An exposed, acid-rich surface poses a problem of water: a binder must replace the hydrogen bonds that carboxylates and backbone groups lose when they are covered. The site here, on the DNA-binding transcriptional activator XapR of Escherichia coli, mixed acidic loops with histidines, serines and a few nonpolar side chains. An antibody Fv was varied against it by a script, with each candidate built on the running best and compared with it. All outcomes came from scoring the interfaces of predicted structures, so neither the structures nor the binding were measured.

Target sequence: MPGSGEWRQNHRTGFTSLRLHESAFLVAMPEEHHLSSFSTVPLEALRDEYFVTMPPVYTDWDFLQRVCQQVGFSPVVIREVNEPQTVLAMVSMGIGITLIADSYAQMNWPGVIFRPLKQRIPADLYCL

Starting Fv: VH: QVQLQESGPGLVAPSQSLSITCTVSGFSLEYYGVNWVRQPPGKGLEWLGMIKHDGSTSYNSALKSRLSISKDNSKSQVFLKMNSLHTDDTARYYCARNASMRFGYWGQGTTLTVSS VL: DIVLTQSPASLSASVGETVTITCRASGNIKRNLAWYQQKQGKSPQLLVYYASRLADGVPSRFSGSGSGTQYSLKINSLQPDDFGSYYCQHVPKNSSTFGGGTKLEIK

The two are predicted to dock like this:
């Protein structure tokens, strides 16, 4: 987003936007997943993955699907579960992967590895 | 559609070197690794090694001194080299895509015969 | 280093029977185990990964199970097309190993 131009005019006037905290989606995957070898995961590398997802109250999946479509794929969702801890339990079991807000990476979740995406996807509306 | 195809010399004399090429399509070597697997006639599958997206390699410890795997991302090709061939290296050689803790896509394989 | 032991090494069965093939790991592989079918003269084809997840297009009469060091592939209601060899595989991110294989023959 730097380069849109509307943020660049005469910043000496003091109209700097307040972006003090931003959260982003991470990819959560099983510990031995091949994508864990990336330090940042390109979004297009997820094209052949199976996804476990949550209801809209936790994750705007329609938004995430549109973002994936912009890099050329439609994610395959094999399961929707009711709660974030259930989705991470399924990820640890190797059922699939998920996209989840970075606040969940602060918890100790055995068998799950979190990685940032190369394309930053904002998750501010979906943080606790 | 994901495809892999091996090509190699077919017949090689003992003590020579093997060079096999895996040509891939339908996916990028920038995102996926490739494994090499062989199968001697009438015997099981033996993993030889792999090359990851970042170019790092891993090898079967029993064969490591004789193996080299490399790739050219722009040509969509992965290369297996094996030195100091023995008749016991006679096998069908496969390449397979590494993704999501499985080998979901395999080439048809190419047969190598090591014979004096 | 993980060693996979498949049993039995060979098995004869009739069309319509149910068979189970086992794979024992020398240590805990945390369900990171795949199963392949190989018909004579063909490349291996993925059946199951992560112990129990069926690959796309694989008939539901195939099922995988297990945890820790003990894993199984079950084939219900054998069809003529199911005869061939079966391999288990452990797939850590920097290596791989195969079991010795199980040959399934028509009785």
């Amino acid at each position: 987003m730097p380069g849109s131009g509307e943020w660049r005019q005469n910043h000496r006037t003091g109209f700097t936007s307040l972006r003090l905290h931003e959260s982003a989606f991470l990819v959560a995957m099983p510990e031995e997943h091949h994508l864990s070898s990336f330090s940042t995961v390109p979004l297009e590398a997820l094209r052949d993955e199976y996804f476990v997802t949550m209801p809209p109250v936790y994750t705007d999946w329609d938004f995430l699907q549109r973002v994936c479509q912009q890099v050329g794929f439609s994610p395959v969702v094999i399961r929707e579960v009711n709660e974030p801890q259930t989705v991470l339990a399924m990820v640890s079991m190797g059922i699939g992967i998920t996209l989840i807000a970075d606040s969940y990476a602060q918890m100790n979740w055995p068998g799950v590895i979190f990685r940032p995406l190369k394309q930053r996807i904002p998750a501010d509306l979906y943080c606790l | 559609q994901v495809q892999l195809q091996e090509s190699g010399p077919g017949l090689v004399a003992p003590s020579q070197s093997l060079s096999i090429t895996c040509t891939v399509s339908g996916f990028s070597l920038e995102y996926y690794g490739v494994n090499w697997v062989r199968q001697p006639p009438g015997k099981g599958l033996e993993w030889l090694g792999m090359i990851k997206h970042d170019g790092s390699t891993s090898y079967n410890s029993a064969l490591k001194s004789r193996l080299s795997i490399s790739k050219d991302n722009s040509k969509s090709q992965v290369f297996l080299k094996m030195n100091s061939l023995h008749t016991d290296d006679t096998a069908r050689y496969y390449c397979a895509r590494n993704a999501s803790m499985r080998f979901g896509y395999w080439g048809q394989g190419t047969t190598l015969t090591v014979s004096s | 280093d993980i060693v996979l032991t498949q049993s039995p090494a060979s098995l004869s069965a009739s069309v319509g029977e149910t068979v189970t093939i086992t794979c024992r790991a020398s240590g805990n592989i945390k369900r990171n185990l795949a199963w392949y079918q190989q018909k004579q003269g063909k490349s291996p084809q993925l059946l199951v990964y992560y112990a129990s997840r069926l690959a796309d297009g694989v008939p539901s009469r195939f099922s995988g199970s297990g945890s820790g060091t003990q894993y199984s592939l079950k084939i219900n209601s054998l069809q003529p097309d199911d005869f061939g060899s079966y391999y288990c595989q452990h797939v850590p991110k920097n290596s791989s190993t195969f079991g010795g294989g199980t040959k399934l023959e028509i009785k």

H: and L: mark residues of the antibody's heavy and light chains, and residues without a prefix belong to the target. Numbering is sequential along each chain and follows no antibody scheme.

## Candidate 1: three heavy-chain swaps

H:His53→Ile, H:Ala99→Tyr and H:Arg102→Gly together ranked far worse than the starting design. In CDR-H2, H:His53 had hydrogen-bonded to Ser37 and rested against Phe38. In CDR-H3, H:Ala99 had only grazed His34, and H:Arg102 had brushed Asp48 and Tyr50. The variant could not be placed reliably, so its contacts were unknown. Isoleucine cannot replace histidine's hydrogen bond, but the bulk of tyrosine or the flexibility of glycine could also have been responsible.

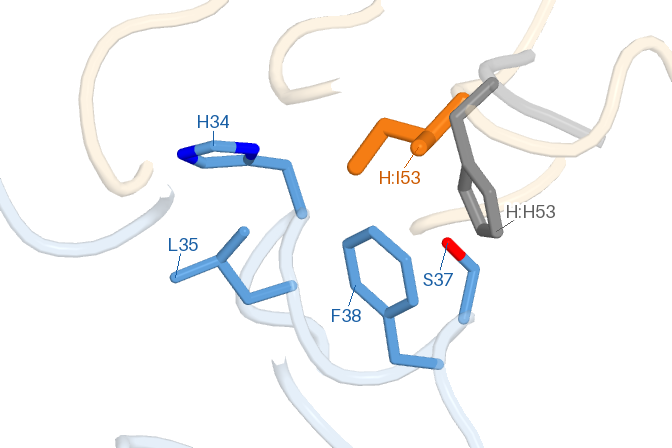
H:His53→Ile near target Ser37 and Phe38, with the old side chain gray, the new one orange and target residues blue. The close-ups each come from a single predicted structure, whose polar contacts are dashed; the text follows the consensus of the predictions, so the two can differ.

## Candidate 2: methionine and two glutamates

Combining H:Ala99→Met, H:Ser100→Glu and L:Tyr49→Glu was predicted to destabilize the complex greatly. H:Ser100, in CDR-H3, had lain against His33 and hydrogen-bonded to Glu49 and, through its backbone, to His34. The framework residue L:Tyr49 had just reached target Tyr50. No dependable arrangement emerged. Repulsion between the added carboxylates and this acidic site was a plausible cause, though inseparable from the effect of methionine.

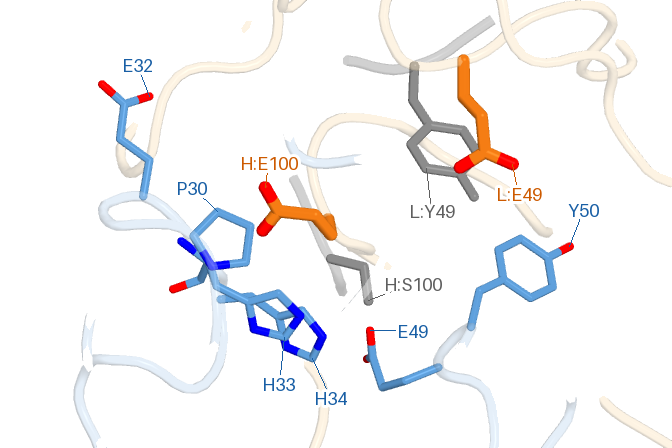
H:Ser100→Glu and L:Tyr49→Glu, with target His33, His34, Glu49 and Tyr50.

## Candidate 3: a hydroxyl in CDR-H1

With H:Tyr32→Phe alone, the modelled interaction got much weaker. The tyrosine had leaned on His34 and hydrogen-bonded to Asp48. Phenylalanine keeps the ring but lacks the hydroxyl, which suggested that the polar contact mattered in the starting design. The new structure was too uncertain to confirm this.

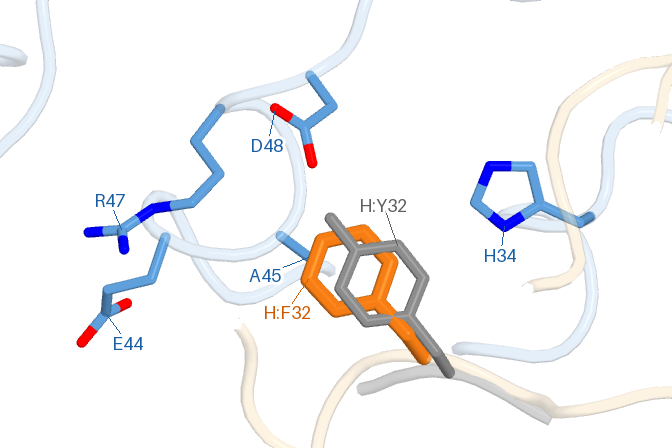
H:Tyr32→Phe beside target His34, Ala45, Arg47 and Asp48.

## Candidate 4: CDR-H3 and CDR-L1

The candidate carrying H:Ser100→Tyr and L:Arg31→Ile was inferior by the score. H:Tyr100 kept the backbone bond to His34 and spread across Pro30, Glu32, His33 and Gly94, but gave up the bond to Glu49. Its neighbour H:Met101 lost contact with Pro30 and Glu32, so the ring seemed to have taken over surface that was already covered. L:Tyr50 moved its hydrogen bond from the backbone of Ser92 to that of Gly94. L:Ile31 skimmed Met93, where arginine had made no steady contact.

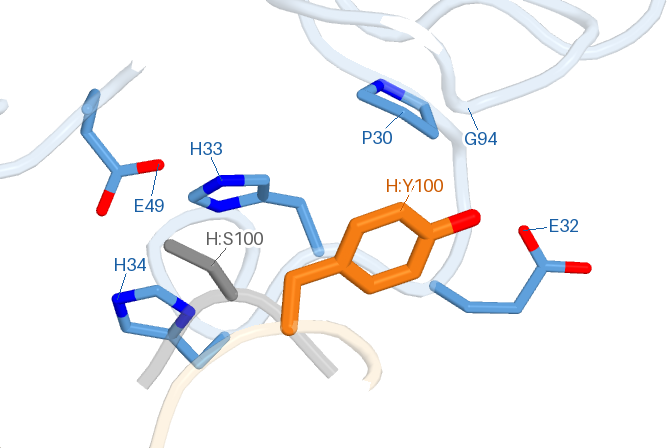
H:Ser100→Tyr among target Pro30, Glu32, His33, His34, Glu49 and Gly94.

## Candidate 5: swaps in three loops

H:Tyr32→Phe, L:Asn32→Thr and L:Lys93→Arg ranked far better as a set and became the running best. In CDR-L3, lysine had hydrogen-bonded to Ser36 and, through its backbone, to Glu32. Arginine dropped the first bond, kept the second, and added a salt bridge to Glu32 and a bond to the Glu31 backbone. Its broad guanidinium group can serve several acceptors at once. In CDR-L1, threonine settled against Glu32, which asparagine had scarcely reached.

H:Phe32 stayed on His34 without bonding to Asp48. Elsewhere, H:His53 lost its Ser37 bond and L:Arg53 came close to Arg79. Since the phenylalanine had fared badly alone, the light-chain swaps probably compensated for it, although neither was isolated.

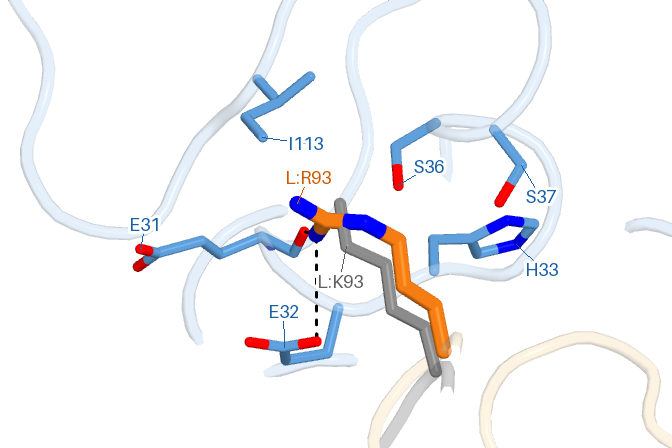
L:Lys93→Arg with target Glu31, Glu32, Ser36 and Ser37.

## Candidate 6: tyrosine at H:99

H:Ala99→Tyr, now tested alone, made the modelled interaction far weaker. Alanine had touched His34 only lightly, and the prediction found no trustworthy placement for the variant. A light contact need not mean spare room, and the large ring may have crowded the loop or the target.

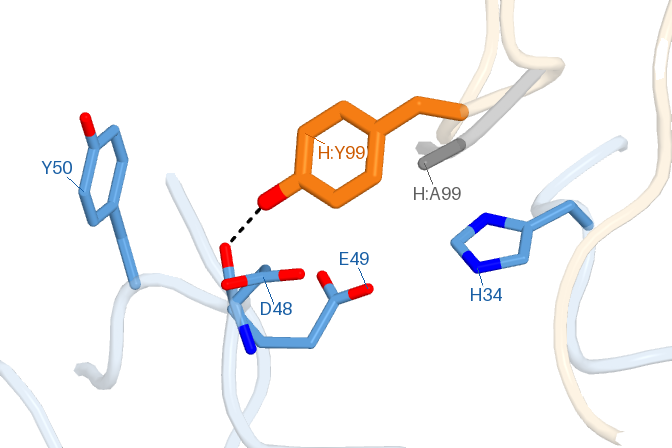
H:Ala99→Tyr near target His34, Asp48, Glu49 and Tyr50.

## Candidate 7: three aromatic swaps

A far worse ranking followed H:Ser100→Phe, L:Tyr50→Phe and L:Arg93→Tyr. Serine had hydrogen-bonded to His33 and Glu49, and arginine had paired with Glu32. L:Tyr50, in CDR-L2, had covered Pro30, Met93 and Gly94 while bonding to the Ser92 backbone. Each swap removed a polar group in use, a likely explanation, but the new contacts could not be modelled reliably.

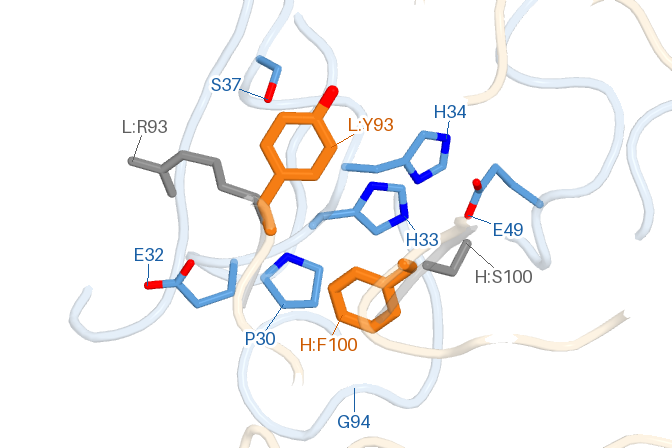
H:Ser100→Phe and L:Arg93→Tyr, laid onto the earlier design's pose, near target Glu32, His33 and Glu49.

## Candidate 8: the base of CDR-H3

H:Arg97→Leu was predicted to destabilize the complex severely. Arginine had formed a salt bridge with Asp48, whereas the shorter, uncharged leucine found no lasting partner. H:Phe27 came against Asp48, and L:Arg93 lost its bond to the Glu31 backbone. A nonpolar neighbour was apparently a poor substitute for a countercharge beside this carboxylate.

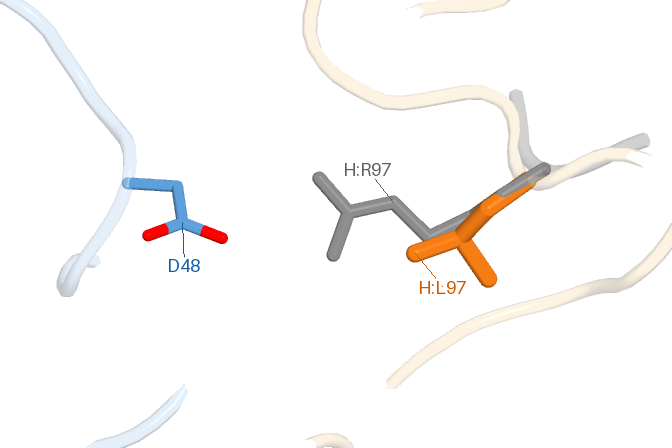
H:Arg97→Leu and target Asp48.

## Candidate 9: phenylalanine at L:53

L:Arg53→Phe, in CDR-L2, was far inferior by the score. Arginine had rested on Ile95 but also sat near the like charge of Arg79. Removing that repulsion and offering isoleucine a hydrophobic partner looked reasonable, yet the variant had no well-defined position on the target. The old contacts did not explain the result.

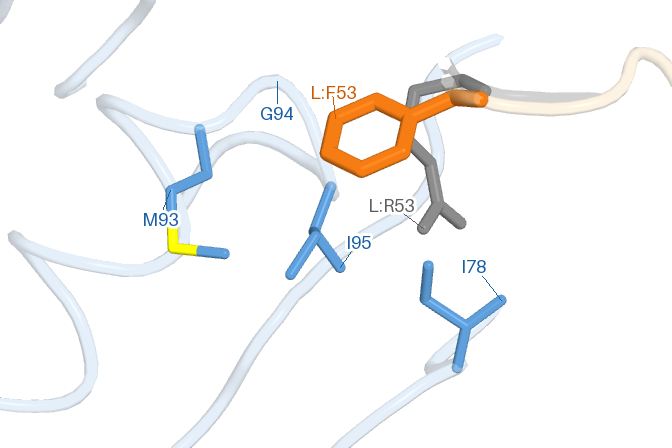
L:Arg53→Phe, laid onto the earlier design's pose, near target Ile78, Met93, Gly94 and Ile95.

## Candidate 10: asparagine at L:53

After L:Arg53→Asn, the modelled interaction got stronger, and the swap joined the running best. The charge near Arg79 was gone, and the short amide hydrogen-bonded to the backbones of Met93 and Gly94. Phenylalanine had also removed the charge, so neutrality alone was insufficient. The likelier advantage was a compact polar group that suited the exposed backbone.

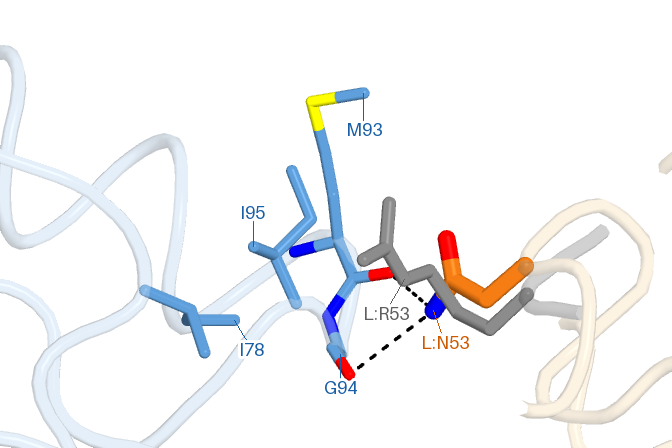
L:Arg53→Asn beside target Met93, Gly94 and Ile95.

## Candidate 11: CDR-H3 and CDR-L2

The pair H:Ser100→His and L:Asp56→Ser ranked far worse. H:Ser100 had bonded to His33, His34 and Glu49, and L:Asp56 to target Tyr50. Histidine may have been too large for the serine's niche, or the new serine too short to reach the tyrosine. With no reliable structure, these possibilities stayed unresolved.

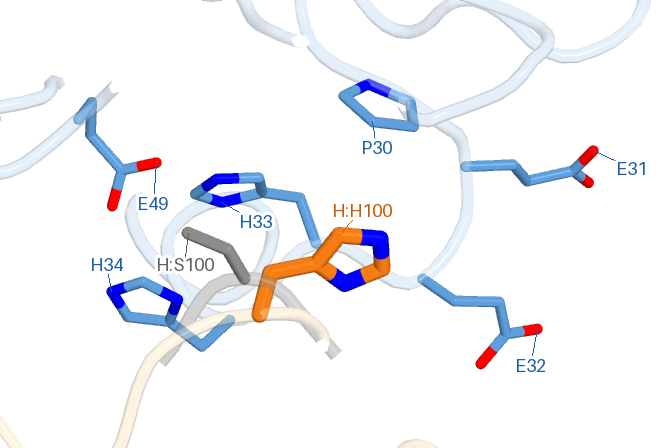
H:Ser100→His with target Glu32, His33, His34 and Glu49.

## Candidate 12: histidine at H:99

By the score, H:Ala99→His was inferior to the running best. Histidine made fuller contact with His34 than alanine had and gained a hydrogen bond to Glu49. However, H:Ser100 lost its own bond to that glutamate. The new bond thus replaced an existing one, perhaps with poorer geometry or a greater cost in displaced water.

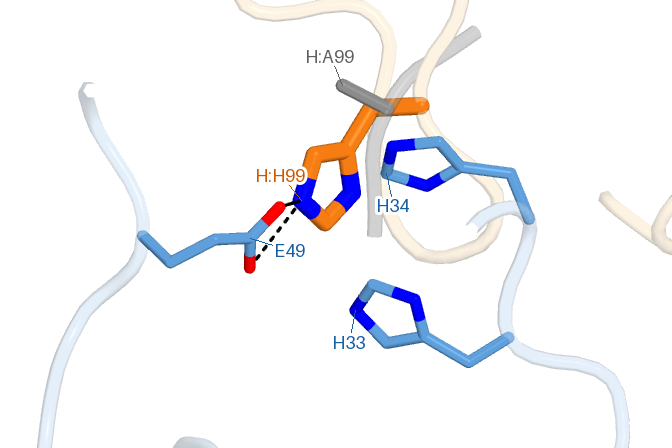
H:Ala99→His near target His33, His34 and Glu49.

## Candidate 13: a methyl group in CDR-L3

L:Ser95→Thr left the ranking about the same and was not kept. Neither residue made steady contact with the target, so the extra methyl group presumably had little to act on.

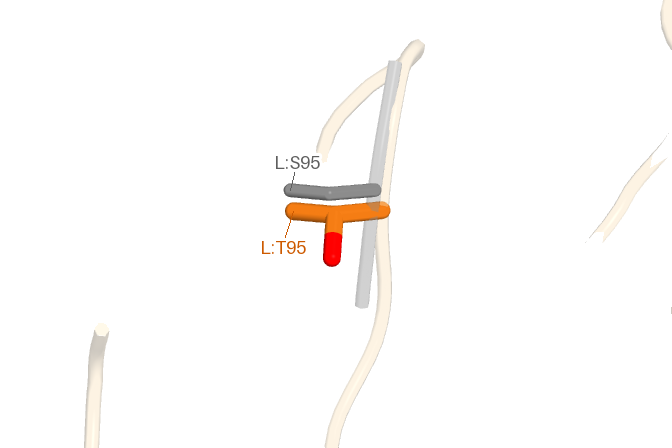
L:Ser95→Thr, with no target residue close enough to be drawn.

## Candidate 14: CDR-H2 and CDR-H3

Together, H:Lys52→Asn and H:Asn98→Pro were predicted to stabilize the complex, and both entered the running best. Position H:52 only grazed Ser37 before and after. Proline sat against His34, which asparagine had merely brushed. Nearby, the H:Gly26 backbone gained a bond to Arg47, and H:Phe32 shifted from Asp48 onto Ala45 and Arg47. H:His53 lost its packing against Ser37, and H:Ser100 its bond to His33. Proline restricts backbone motion and may have held CDR-H3 in a suitable shape, but neither swap was tested separately.

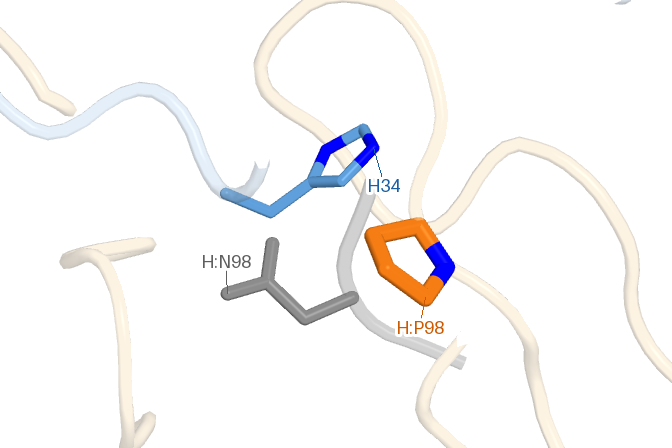
H:Asn98→Pro beside target His34.

## Candidate 15: lysine in CDR-L1

The modelled interaction was essentially unchanged by L:Arg31→Lys, so arginine stayed. The swap conserved the charge, and neither side chain engaged the target consistently. H:Met101 lost its contact with Glu32 at no evident cost.

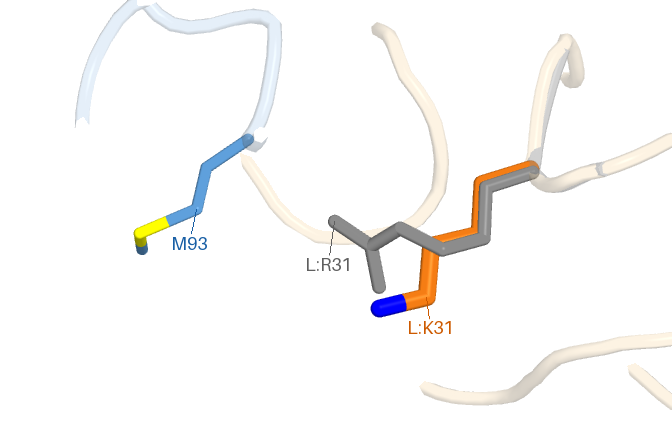
L:Arg31→Lys and target Met93.

## Candidate 16: one aromatic and two basic positions

H:Phe27→Tyr, H:Arg97→Gln and L:Arg93→Lys produced a candidate that ranked far worse. Either ring at H:27 only skimmed Arg47. Glutamine reduced the Asp48 salt bridge to a hydrogen bond. Lysine still met Glu32 and Ser36, but lacked arginine's backbone-to-backbone bond with Glu32, its bond to Ser36 and its contact with Ser37. H:Pro98 also left His34, and H:Ser100 lost a bond to the backbone of target Tyr50. Several modest chemical changes seemed to have added up.

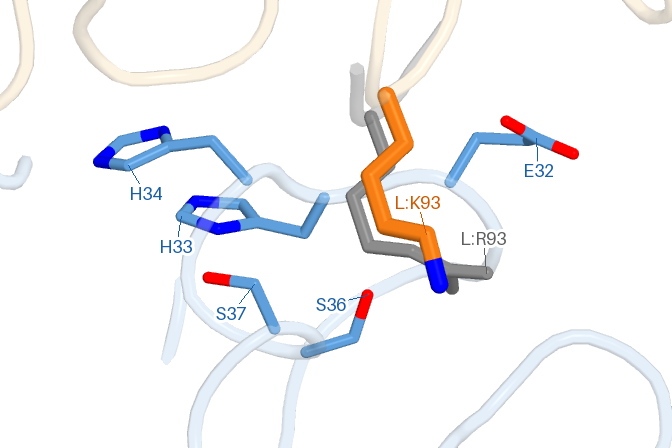
L:Arg93→Lys with target Glu32, Ser36 and Ser37.

## Candidate 17: lysine in CDR-H1

H:Tyr31→Lys weakened the modelled interaction sharply. Tyrosine had covered Pro42, Glu44 and Ala45. Lysine reached only Pro42 and Glu44, and formed no salt bridge with the glutamate. H:Arg97 also lost packing against Asp48, and L:Arg93 came near the like charge of Arg115. Despite the local acid, this patch appeared to prefer a broad ring to a flexible cation.

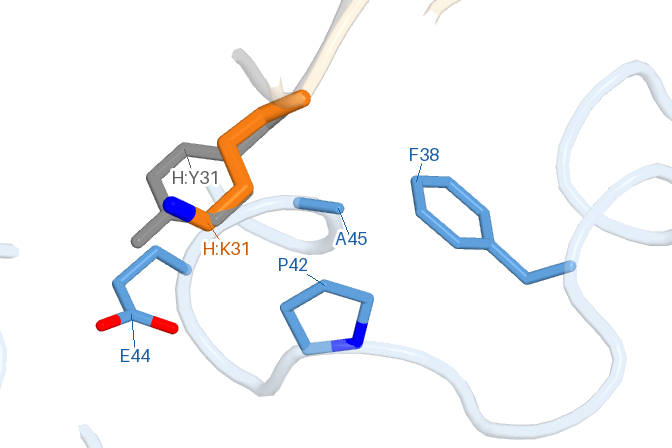
H:Tyr31→Lys near target Phe38, Pro42, Glu44 and Ala45.

## The resulting design

Candidate 14 was the overall best, ranking far better than the start, with a confidently predicted interface. It carried H:Tyr32→Phe, H:Lys52→Asn, H:Asn98→Pro, L:Asn32→Thr, L:Arg53→Asn and L:Lys93→Arg.

Final Fv: VH: QVQLQESGPGLVAPSQSLSITCTVSGFSLEYFGVNWVRQPPGKGLEWLGMINHDGSTSYNSALKSRLSISKDNSKSQVFLKMNSLHTDDTARYYCARPASMRFGYWGQGTTLTVSS VL: DIVLTQSPASLSASVGETVTITCRASGNIKRTLAWYQQKQGKSPQLLVYYASNLADGVPSRFSGSGSGTQYSLKINSLQPDDFGSYYCQHVPRNSSTFGGGTKLEIK

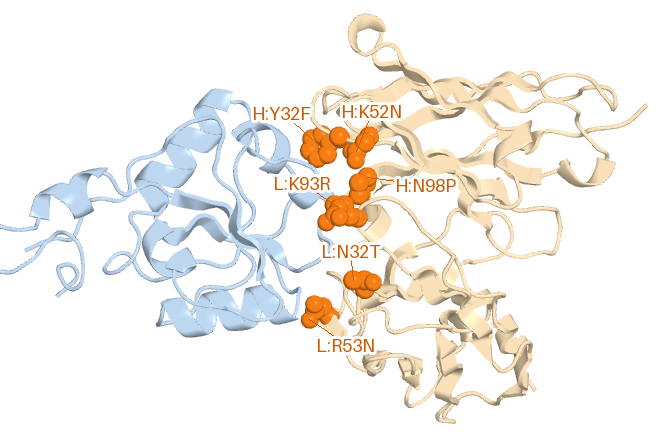
The whole final complex, with the target pale blue, the binder pale orange and side chains that differ from the start as orange spheres.

## What the predictions favored

The predictions favored arginine at particular places. H:Arg97 supplied the countercharge for Asp48. L:Arg93, introduced with L:Thr32 and never varied alone, ended up using hydrogen bonds and packing around Glu32, Ser36 and Ser37, without its earlier salt bridge. Positive charge was no general remedy, since other residues were preferred at H:31 and L:53.

Small polar side chains suited the target's loops: H:Ser100 at Glu49 and the Tyr50 backbone, and L:Asn53 at the Met93 and Gly94 backbones. Rings provided much of the packing, with H:Tyr31 over Pro42, Glu44 and Ala45, H:Phe32 on Ala45 and Arg47, H:His53 on Phe38, and H:Pro98 on His34. L:Tyr49, L:Tyr50 and H:Met101 between them covered Pro30, Met93, Gly94 and Ile95.

The predictions argued against enlarging H:Ala99, placing phenylalanine at L:53, or removing the H:Tyr32 hydroxyl without accompanying changes. Every replacement of H:Ser100 also ranked worse, as did the added glutamates, although always within combined swaps. Overall, they favored a binder that paired the target's acids and exposed backbone with well-placed donors, kept its broad rings, and stayed small at H:99 and H:100.